Fitting an antibody to RNA polymerase subunit sigma-70

A tyrosine sits among leucines and phenylalanines on a mostly helical face of RNA polymerase subunit sigma-70 from Eubacteriales, with several lysines nearby. This face was the binding site for an antibody Fv. All structures and effects on binding described here came from computational prediction, not from laboratory tests.

Target sequence, possibly a single domain: MIDTIEKIKQGDLKAFEILFNEYKDKAFKTAYLITHNKDISEDIVQETFTACYLNIKKLKHPEYFKTWFYKILTRNAWKYSAKLKQEVAIDNIYDKVEEINFKNTQHNIEYFDNPTLNEEIKKLNINLQTTLILYYYNELTVKEIAKVMQCFEGTVKSRLHTARNKLKNALAENNFFMEGL

Starting antibody: VH: EVQLQESGPSLVKPSQTLSLTCSVTGDSLSSRQLSWIRKFPGNKLEYMGYIFLFDFTGYHPSLKSRISITRDTSKNQHYLQLSSVTTEDTATYYCANLRLEYWGEGTLVTVSA VL: DIVLTQSPATLSVTPGDSVSLSCRASQSVGSALHWYQQKSHESPRLLIKYEDELESGIPSRFSGSGSGTDFTLSINSVETEDFGMYFCQQSYSALATFGGGTKLEIK

A model of the two together, with the target as the first chain:
Amino acid sequence: MIDTIEKIKQGDLKAFEILFNEYKDKAFKTAYLITHNKDISEDIVQETFTACYLNIKKLKHPEYFKTWFYKILTRNAWKYSAKLKQEVAIDNIYDKVEEINFKNTQHNIEYFDNPTLNEEIKKLNINLQTTLILYYYNELTVKEIAKVMQCFEGTVKSRLHTARNKLKNALAENNFFMEGL
Amino acid sequence: EVQLQESGPSLVKPSQTLSLTCSVTGDSLSSRQLSWIRKFPGNKLEYMGYIFLFDFTGYHPSLKSRISITRDTSKNQHYLQLSSVTTEDTATYYCANLRLEYWGEGTLVTVSA
Amino acid sequence: DIVLTQSPATLSVTPGDSVSLSCRASQSVGSALHWYQQKSHESPRLLIKYEDELESGIPSRFSGSGSGTDFTLSINSVETEDFGMYFCQQSYSALATFGGGTKLEIK
Repeated sequence: MIDTIEKIKQGDLKAFEILFNEYKDKAFKTAYLITHNKDISEDIVQETFTACYLNIKKLKHPEYFKTWFYKILTRNAWKYSAKLKQEVAIDNIYDKVEEINFKNTQHNIEYFDNPTLNEEIKKLNINLQTTLILYYYNELTVKEIAKVMQCFEGTVKSRLHTARNKLKNALAENNFFMEGL
Repeated sequence: EVQLQESGPSLVKPSQTLSLTCSVTGDSLSSRQLSWIRKFPGNKLEYMGYIFLFDFTGYHPSLKSRISITRDTSKNQHYLQLSSVTTEDTATYYCANLRLEYWGEGTLVTVSA
Repeated sequence: DIVLTQSPATLSVTPGDSVSLSCRASQSVGSALHWYQQKSHESPRLLIKYEDELESGIPSRFSGSGSGTDFTLSINSVETEDFGMYFCQQSYSALATFGGGTKLEIK
């Protein structure tokens, strides 16, 4: 991926398509887990990749692309979440059960396909929710999440602890199946 | 060298649809992605929207219900449509590459009865 | 949406003066802030990209500085050709926005 980033900085369009195909499915799922809306998530992904294209020349160290990308993605997702809060009602703005074609790529992804788990995550405040998603779904380290969310590592650890405890209690009441959280 | 040239009517009546074309030469990337910008009387610039790779588009929120940006890569042309125009849409319209590094000459469109 | 506020609206100077134009963003845009010049009957011309990078062909008397929310375009020893409108523009979001502009005019 580092070579791909350098080629994109030089204007290589095919390198950008490789980057897009590598990140698009995880980016969409991350946005969907935060906003719970398909159309909004498509907008977030579009805006994130467009902003990446516009600004990738300023990314001095390609090895930091992942945190840089998720910083843009989470900021866009939070922008739309704040907009949702400003509306009088959120009725019909969240998707009901909908067939969304997520690619399963890693050992934690099946947790985030479970509707029961998603409903419990949805109840968390945005900071706990985002921290949990970045850590377990996107597999970012605590240090990387601290950079993405612009907070101290201690804050990330505290948020993970709180989020895990809230989910554990709720899932124990609803036939908990999330081992290893 | 990249060259961008706007074309279309200079006078449009209120309630009609404004249609502009941007012709691109000398750059395969600008044949696939482009921005539209307008300058109002009083020297205020407004970014209207873009078309990006993968047919992604983004529009200024105040225009979202009336704007369409499309392209025909076989003709190296991009199109702006703005419906239900009013005199407040009188402006000089520009196309530019996505990063706004090089701009067309602009075309003045007056909306008047 | 990211609002860019430019000040002053008009700046009257004598050729040879050094000036600074301000652009303030409603939220941090990192270094994704660009500066344009537009003279009468011309298209906007990119001067500075990404806060402080001088565009090829632009005189070295132009420079940019700042970061985050506060940005400055500086012109060292204004020349008669420099009079016109100056705009800042952000690319932090996919949907660009422009500042309201500063008119640089002869005193």

Numbering runs sequentially along each chain rather than following an antibody scheme. Antibody residues are marked heavy or light, and unmarked residues belong to the target, including that tyrosine, Y53. Each design was made from the best one so far, called the reference, and compared with it.

The first design carried light Y92V, in CDR-L3, and the predicted outcome for binding was a decline. The tyrosine had rested against R75 and formed a hydrogen bond with it, whereas valine only grazed A51 and N55. Valine is shorter and has no hydroxyl, so losing the link to R75 probably explained the drop.

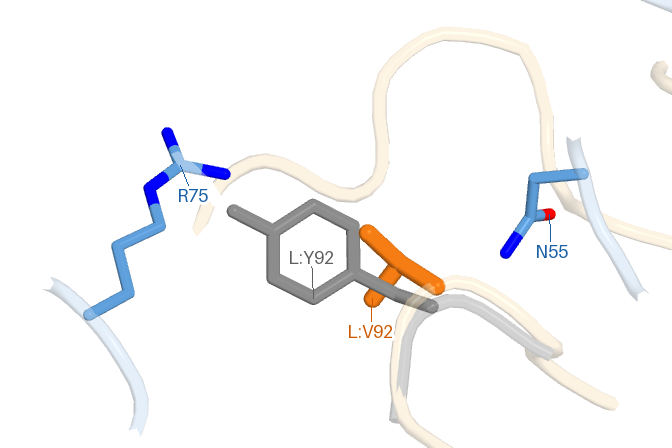
Light Y92V near target N55 and R75, with the old side chain gray, the new one orange and target residues blue. Throughout, dashed lines are the polar contacts of just the one model drawn; the text goes by what most predictions agree on, which may be fewer bonds.

After heavy T57I + light A94P, the computed affinity was lower. Heavy position 57, in CDR-H2, kept its hydrogen bond to Q46, which used the backbone and so did not need threonine. In CDR-L3, proline retained alanine's contacts with E47 and T50 and added A51. These contacts did not explain the decline, and the starting antibody remained the reference.

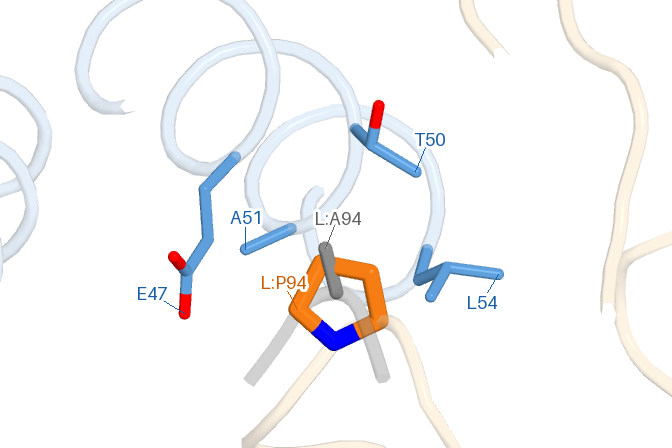
Light A94P with target E47, T50, A51 and L54.

Predicted binding strength for light G30D + light A94P seemed higher than for the reference. Proline again added A51, and its ring may have stiffened the loop. In CDR-L1, glycine had made no lasting contact, while aspartate brushed R75, whose positive charge could suit it. Elsewhere, heavy R99 gained hydrogen bonds to the backbone of I8 and K9, light S31 met K58, and heavy Q33 lost hold of Y53. Neither edit could take sole credit, and the pair became the reference.

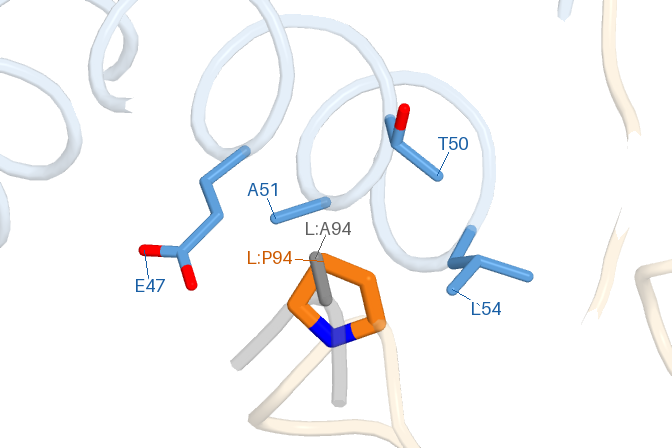
Light A94P beside target E47, T50, A51 and L54.

Heavy F56P + light D30S rendered the antibody far less potent at binding in the model, which could no longer place it reliably. The CDR-H2 phenylalanine had lain against F20 and Q46. Proline offers much less surface and restricts the backbone, making it a plausible cause, although serine also removed the negative charge near R75.

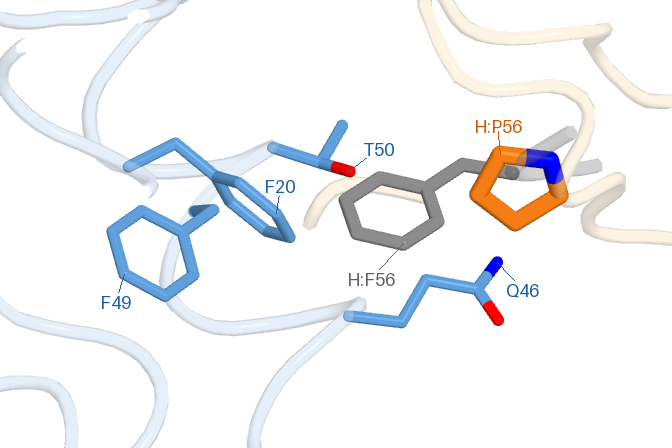
Heavy F56P with target F20, Q46, F49 and T50.

The heavy F52Y + light Y50V variant was predicted to lose much of its affinity, and its position on the target became uncertain. Heavy F52, in CDR-H2, had nestled among F16, T50 and Y53, and tyrosine added a polar group to that largely nonpolar setting. Light Y50, in CDR-L2, had hydrogen-bonded to the backbone of L54 and leaned on K57 and K58, a role that valine seemed too short and nonpolar to fill. Either edit could have been responsible.

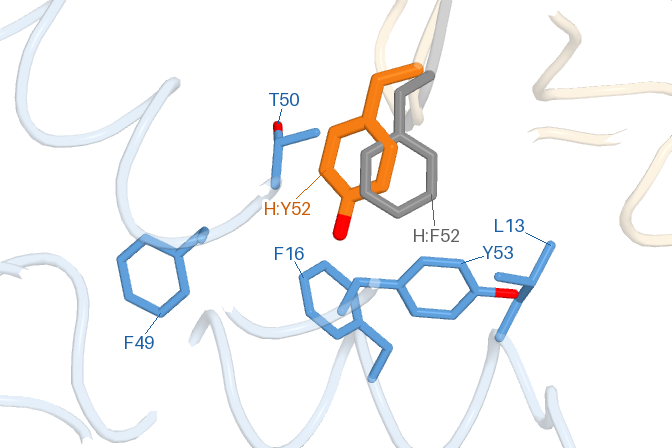
Heavy F52Y, laid onto the earlier design's pose, with target L13, F16, F49, T50 and Y53.

The next design changed CDR-H3 with heavy L98T + heavy R99F. The computed outcome was a steep decline, with no dependable binding arrangement. Leucine had covered Y53 and L54, while arginine had touched Y53 and hydrogen-bonded to the backbone of I8, K9 and Y53. Threonine offers less nonpolar surface, and a phenyl ring cannot donate those bonds, so both edits may have contributed.

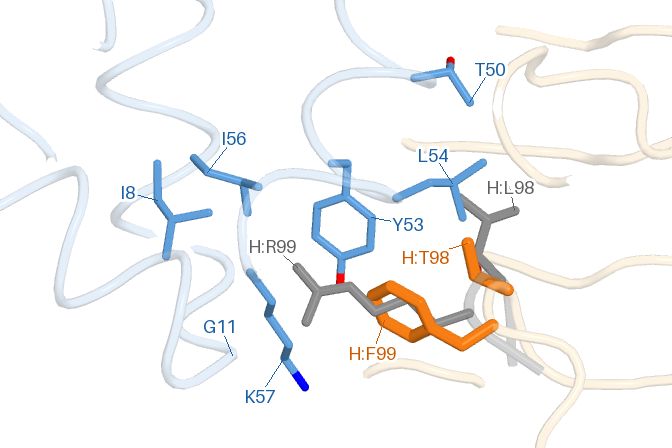
Heavy L98T + heavy R99F with target I8, G11, T50, Y53, L54, I56 and K57.

After heavy T57I alone, the predicted affinity was higher, and the edit joined the reference. The backbone bond to Q46 persisted, with no new contact from isoleucine itself. Heavy Q33 regained Y53, while heavy R99 exchanged its bonds to I8 and K9 for contact with L54, suggesting an indirect effect. This design differed from the unfavorable second one only by light G30D, so the aspartate appeared to help in this combination.

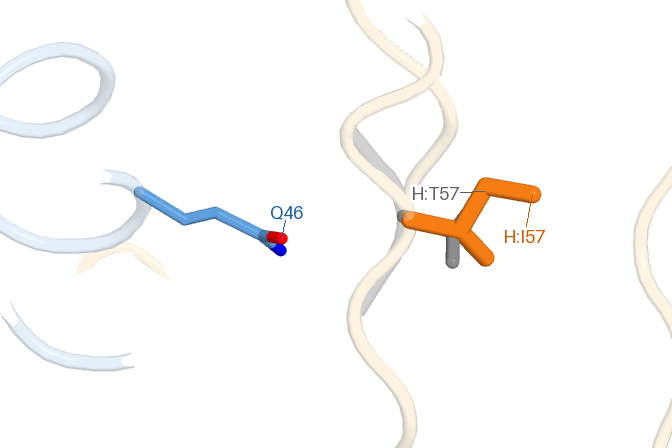
Heavy T57I beside target Q46.

Modelled binding for light S31R + light D52S seemed far weaker than for the reference. Both positions had faced K58: the CDR-L1 serine lay against it, and the CDR-L2 aspartate formed a salt bridge with it. Afterward, arginine scarcely reached K58 and the new serine had no stable partner. Adding positive charge while removing negative charge probably made this region less welcoming to a lysine.

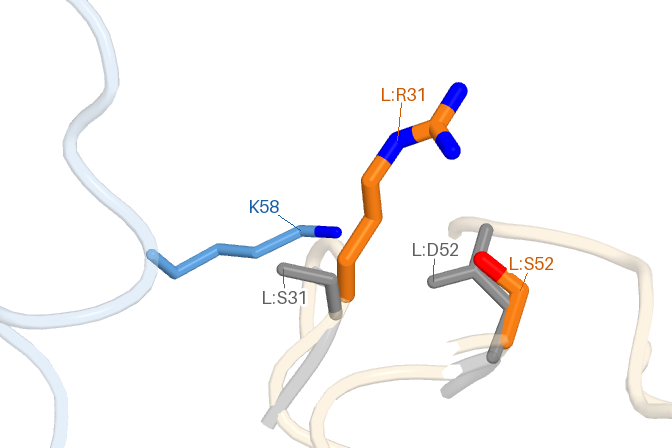
Light S31R + light D52S around target K58.

Heavy R32E + light E55D rendered the antibody more potent at binding in the prediction, and both edits were carried forward. The CDR-H1 arginine had formed a salt bridge with E17 in the starting antibody, but by now it only skimmed L13. Glutamate settled against L13, presumably through its carbon stem. Heavy F52 also reached L13, and heavy R99 recovered its bonds to I8 and K9 while leaving L54 and the like-charged K57. Light position 55, in CDR-L2, had no consistent target contact either way, but its contribution could not be separated.

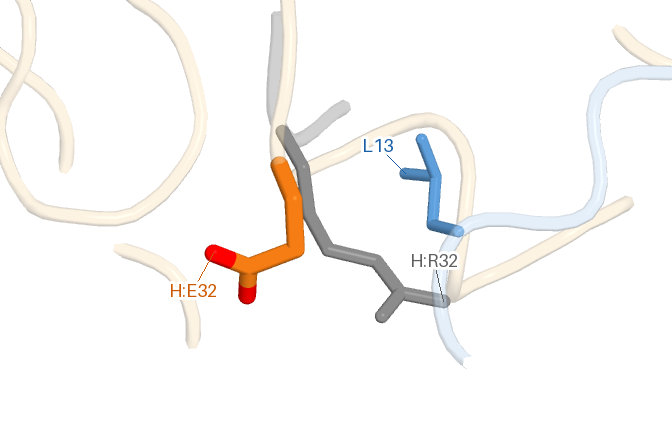
Heavy R32E beside target L13.

The heavy L98T + light Y50R variant lost affinity sharply in the model and had no well-defined placement. Threonine again shortened the side chain covering Y53 and L54. Arginine replaced the ring beside K57 and K58 with a charge likely to repel them. Both positions had now appeared in two strongly unfavorable pairs, though neither had been edited alone.

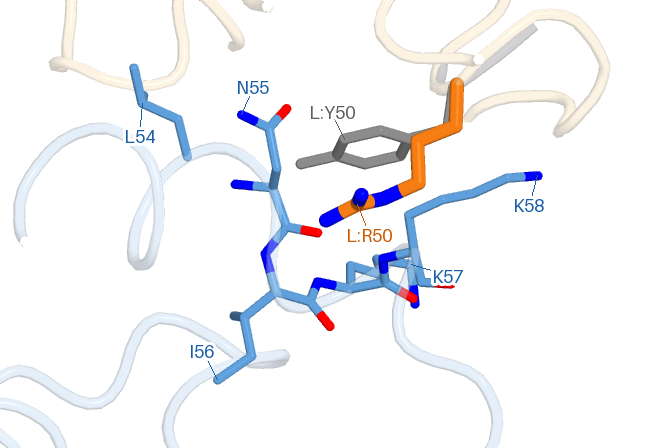
Light Y50R, laid onto the earlier design's pose, with target L54, N55, I56, K57 and K58.

With the framework edit light K49E, the predicted outcome was essentially no change. Lysine had made only glancing contact with K57, whereas glutamate formed a salt bridge with it, as did heavy E101. However, heavy R99 also came close to K57, and that repulsion may have offset the gain. The edit was not kept.

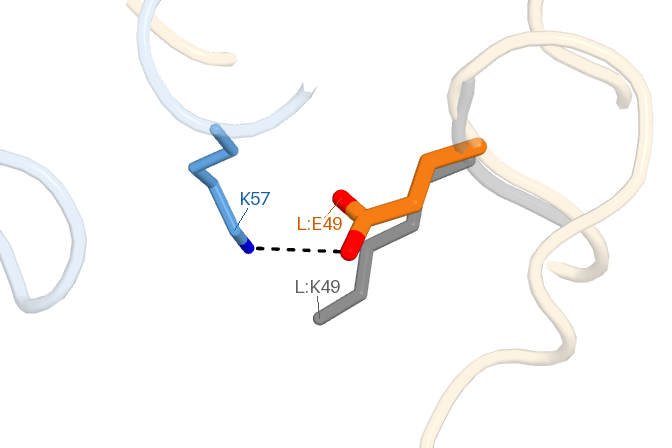
Light K49E beside target K57.

After heavy F52V, the computed affinity was much lower. Phenylalanine had spanned L13, F16, T50 and Y53, while valine kept only a faint contact with T50. New contacts elsewhere, including heavy L29 with G11, did not compensate. Valine is also nonpolar, so the position seemed to need the ring's size and shape.

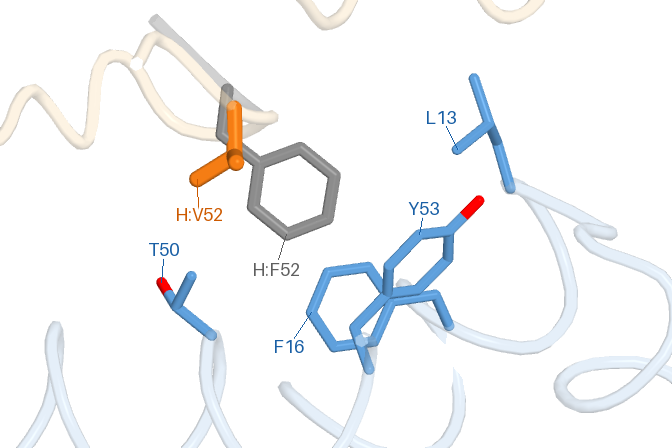
Heavy F52V with target L13, F16, T50 and Y53.

Predicted binding for heavy F52Y, this time alone, seemed far weaker than for the reference, and the model could not settle on a complex. The same four target residues had surrounded phenylalanine, and only a hydroxyl was added. It may have crowded them or been buried without a partner. Together with valine, this suggested a snug, nonpolar site.

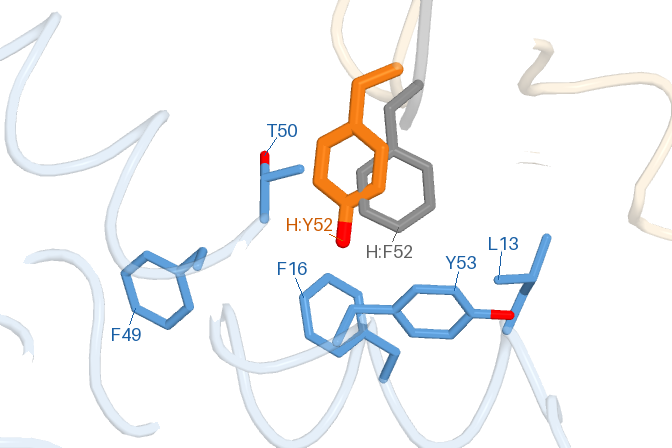
Heavy F52Y, laid onto the earlier design's pose, among target L13, F16, F49, T50 and Y53.

Heavy E32Q + heavy R99K rendered the antibody neither clearly more nor less potent at binding in the model. Glutamine let go of L13, as did heavy F52. Lysine lost arginine's three hydrogen bonds to the target backbone but lay along Y53 and L54. Its long, positive side chain may have preserved enough of arginine's role, although the contacts did not fully explain the tie. The reference stood.

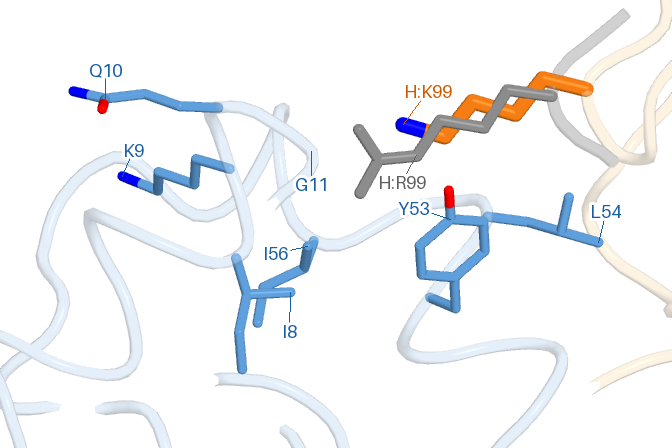
Heavy R99K with target I8, K9, Q10, G11, Y53, L54 and I56.

The best design overall carried heavy R32E + heavy T57I + light G30D + light E55D + light A94P. It was predicted to bind far better than the starting antibody, with a confidently modelled interface.

Final antibody: VH: EVQLQESGPSLVKPSQTLSLTCSVTGDSLSSEQLSWIRKFPGNKLEYMGYIFLFDFIGYHPSLKSRISITRDTSKNQHYLQLSSVTTEDTATYYCANLRLEYWGEGTLVTVSA VL: DIVLTQSPATLSVTPGDSVSLSCRASQSVDSALHWYQQKSHESPRLLIKYEDELDSGIPSRFSGSGSGTDFTLSINSVETEDFGMYFCQQSYSPLATFGGGTKLEIK

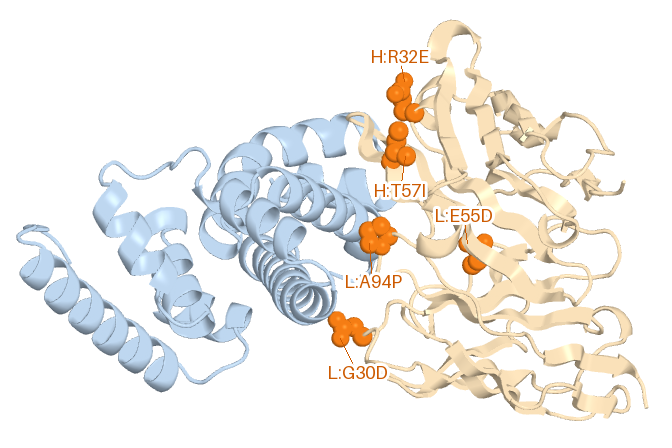
The final complex, with the target pale blue, the antibody pale orange and side chains that differ from the start as orange spheres.

For this target, the predictions favored nonpolar cover over the face around Y53. The clearest preference was phenylalanine at heavy 52, against L13, F16, T50 and Y53, where both valine and tyrosine fared badly. Paired edits also supported keeping heavy F56 against F20, heavy L98 over Y53 and L54, and a long, positive side chain at heavy 99. Heavy Y50 and heavy F54 contributed further contacts but were never varied.

Around that core, the predictions favored light Y92 for reaching R75, light Y50 beside K57 and K58, and heavy I57 in the presence of light D30 and light P94. Heavy E32 and light D55 were favored as a pair. They argued against shrinking the central side chains or making the surface facing K58 more positive, and showed that a new salt bridge to K57 need not improve computed binding.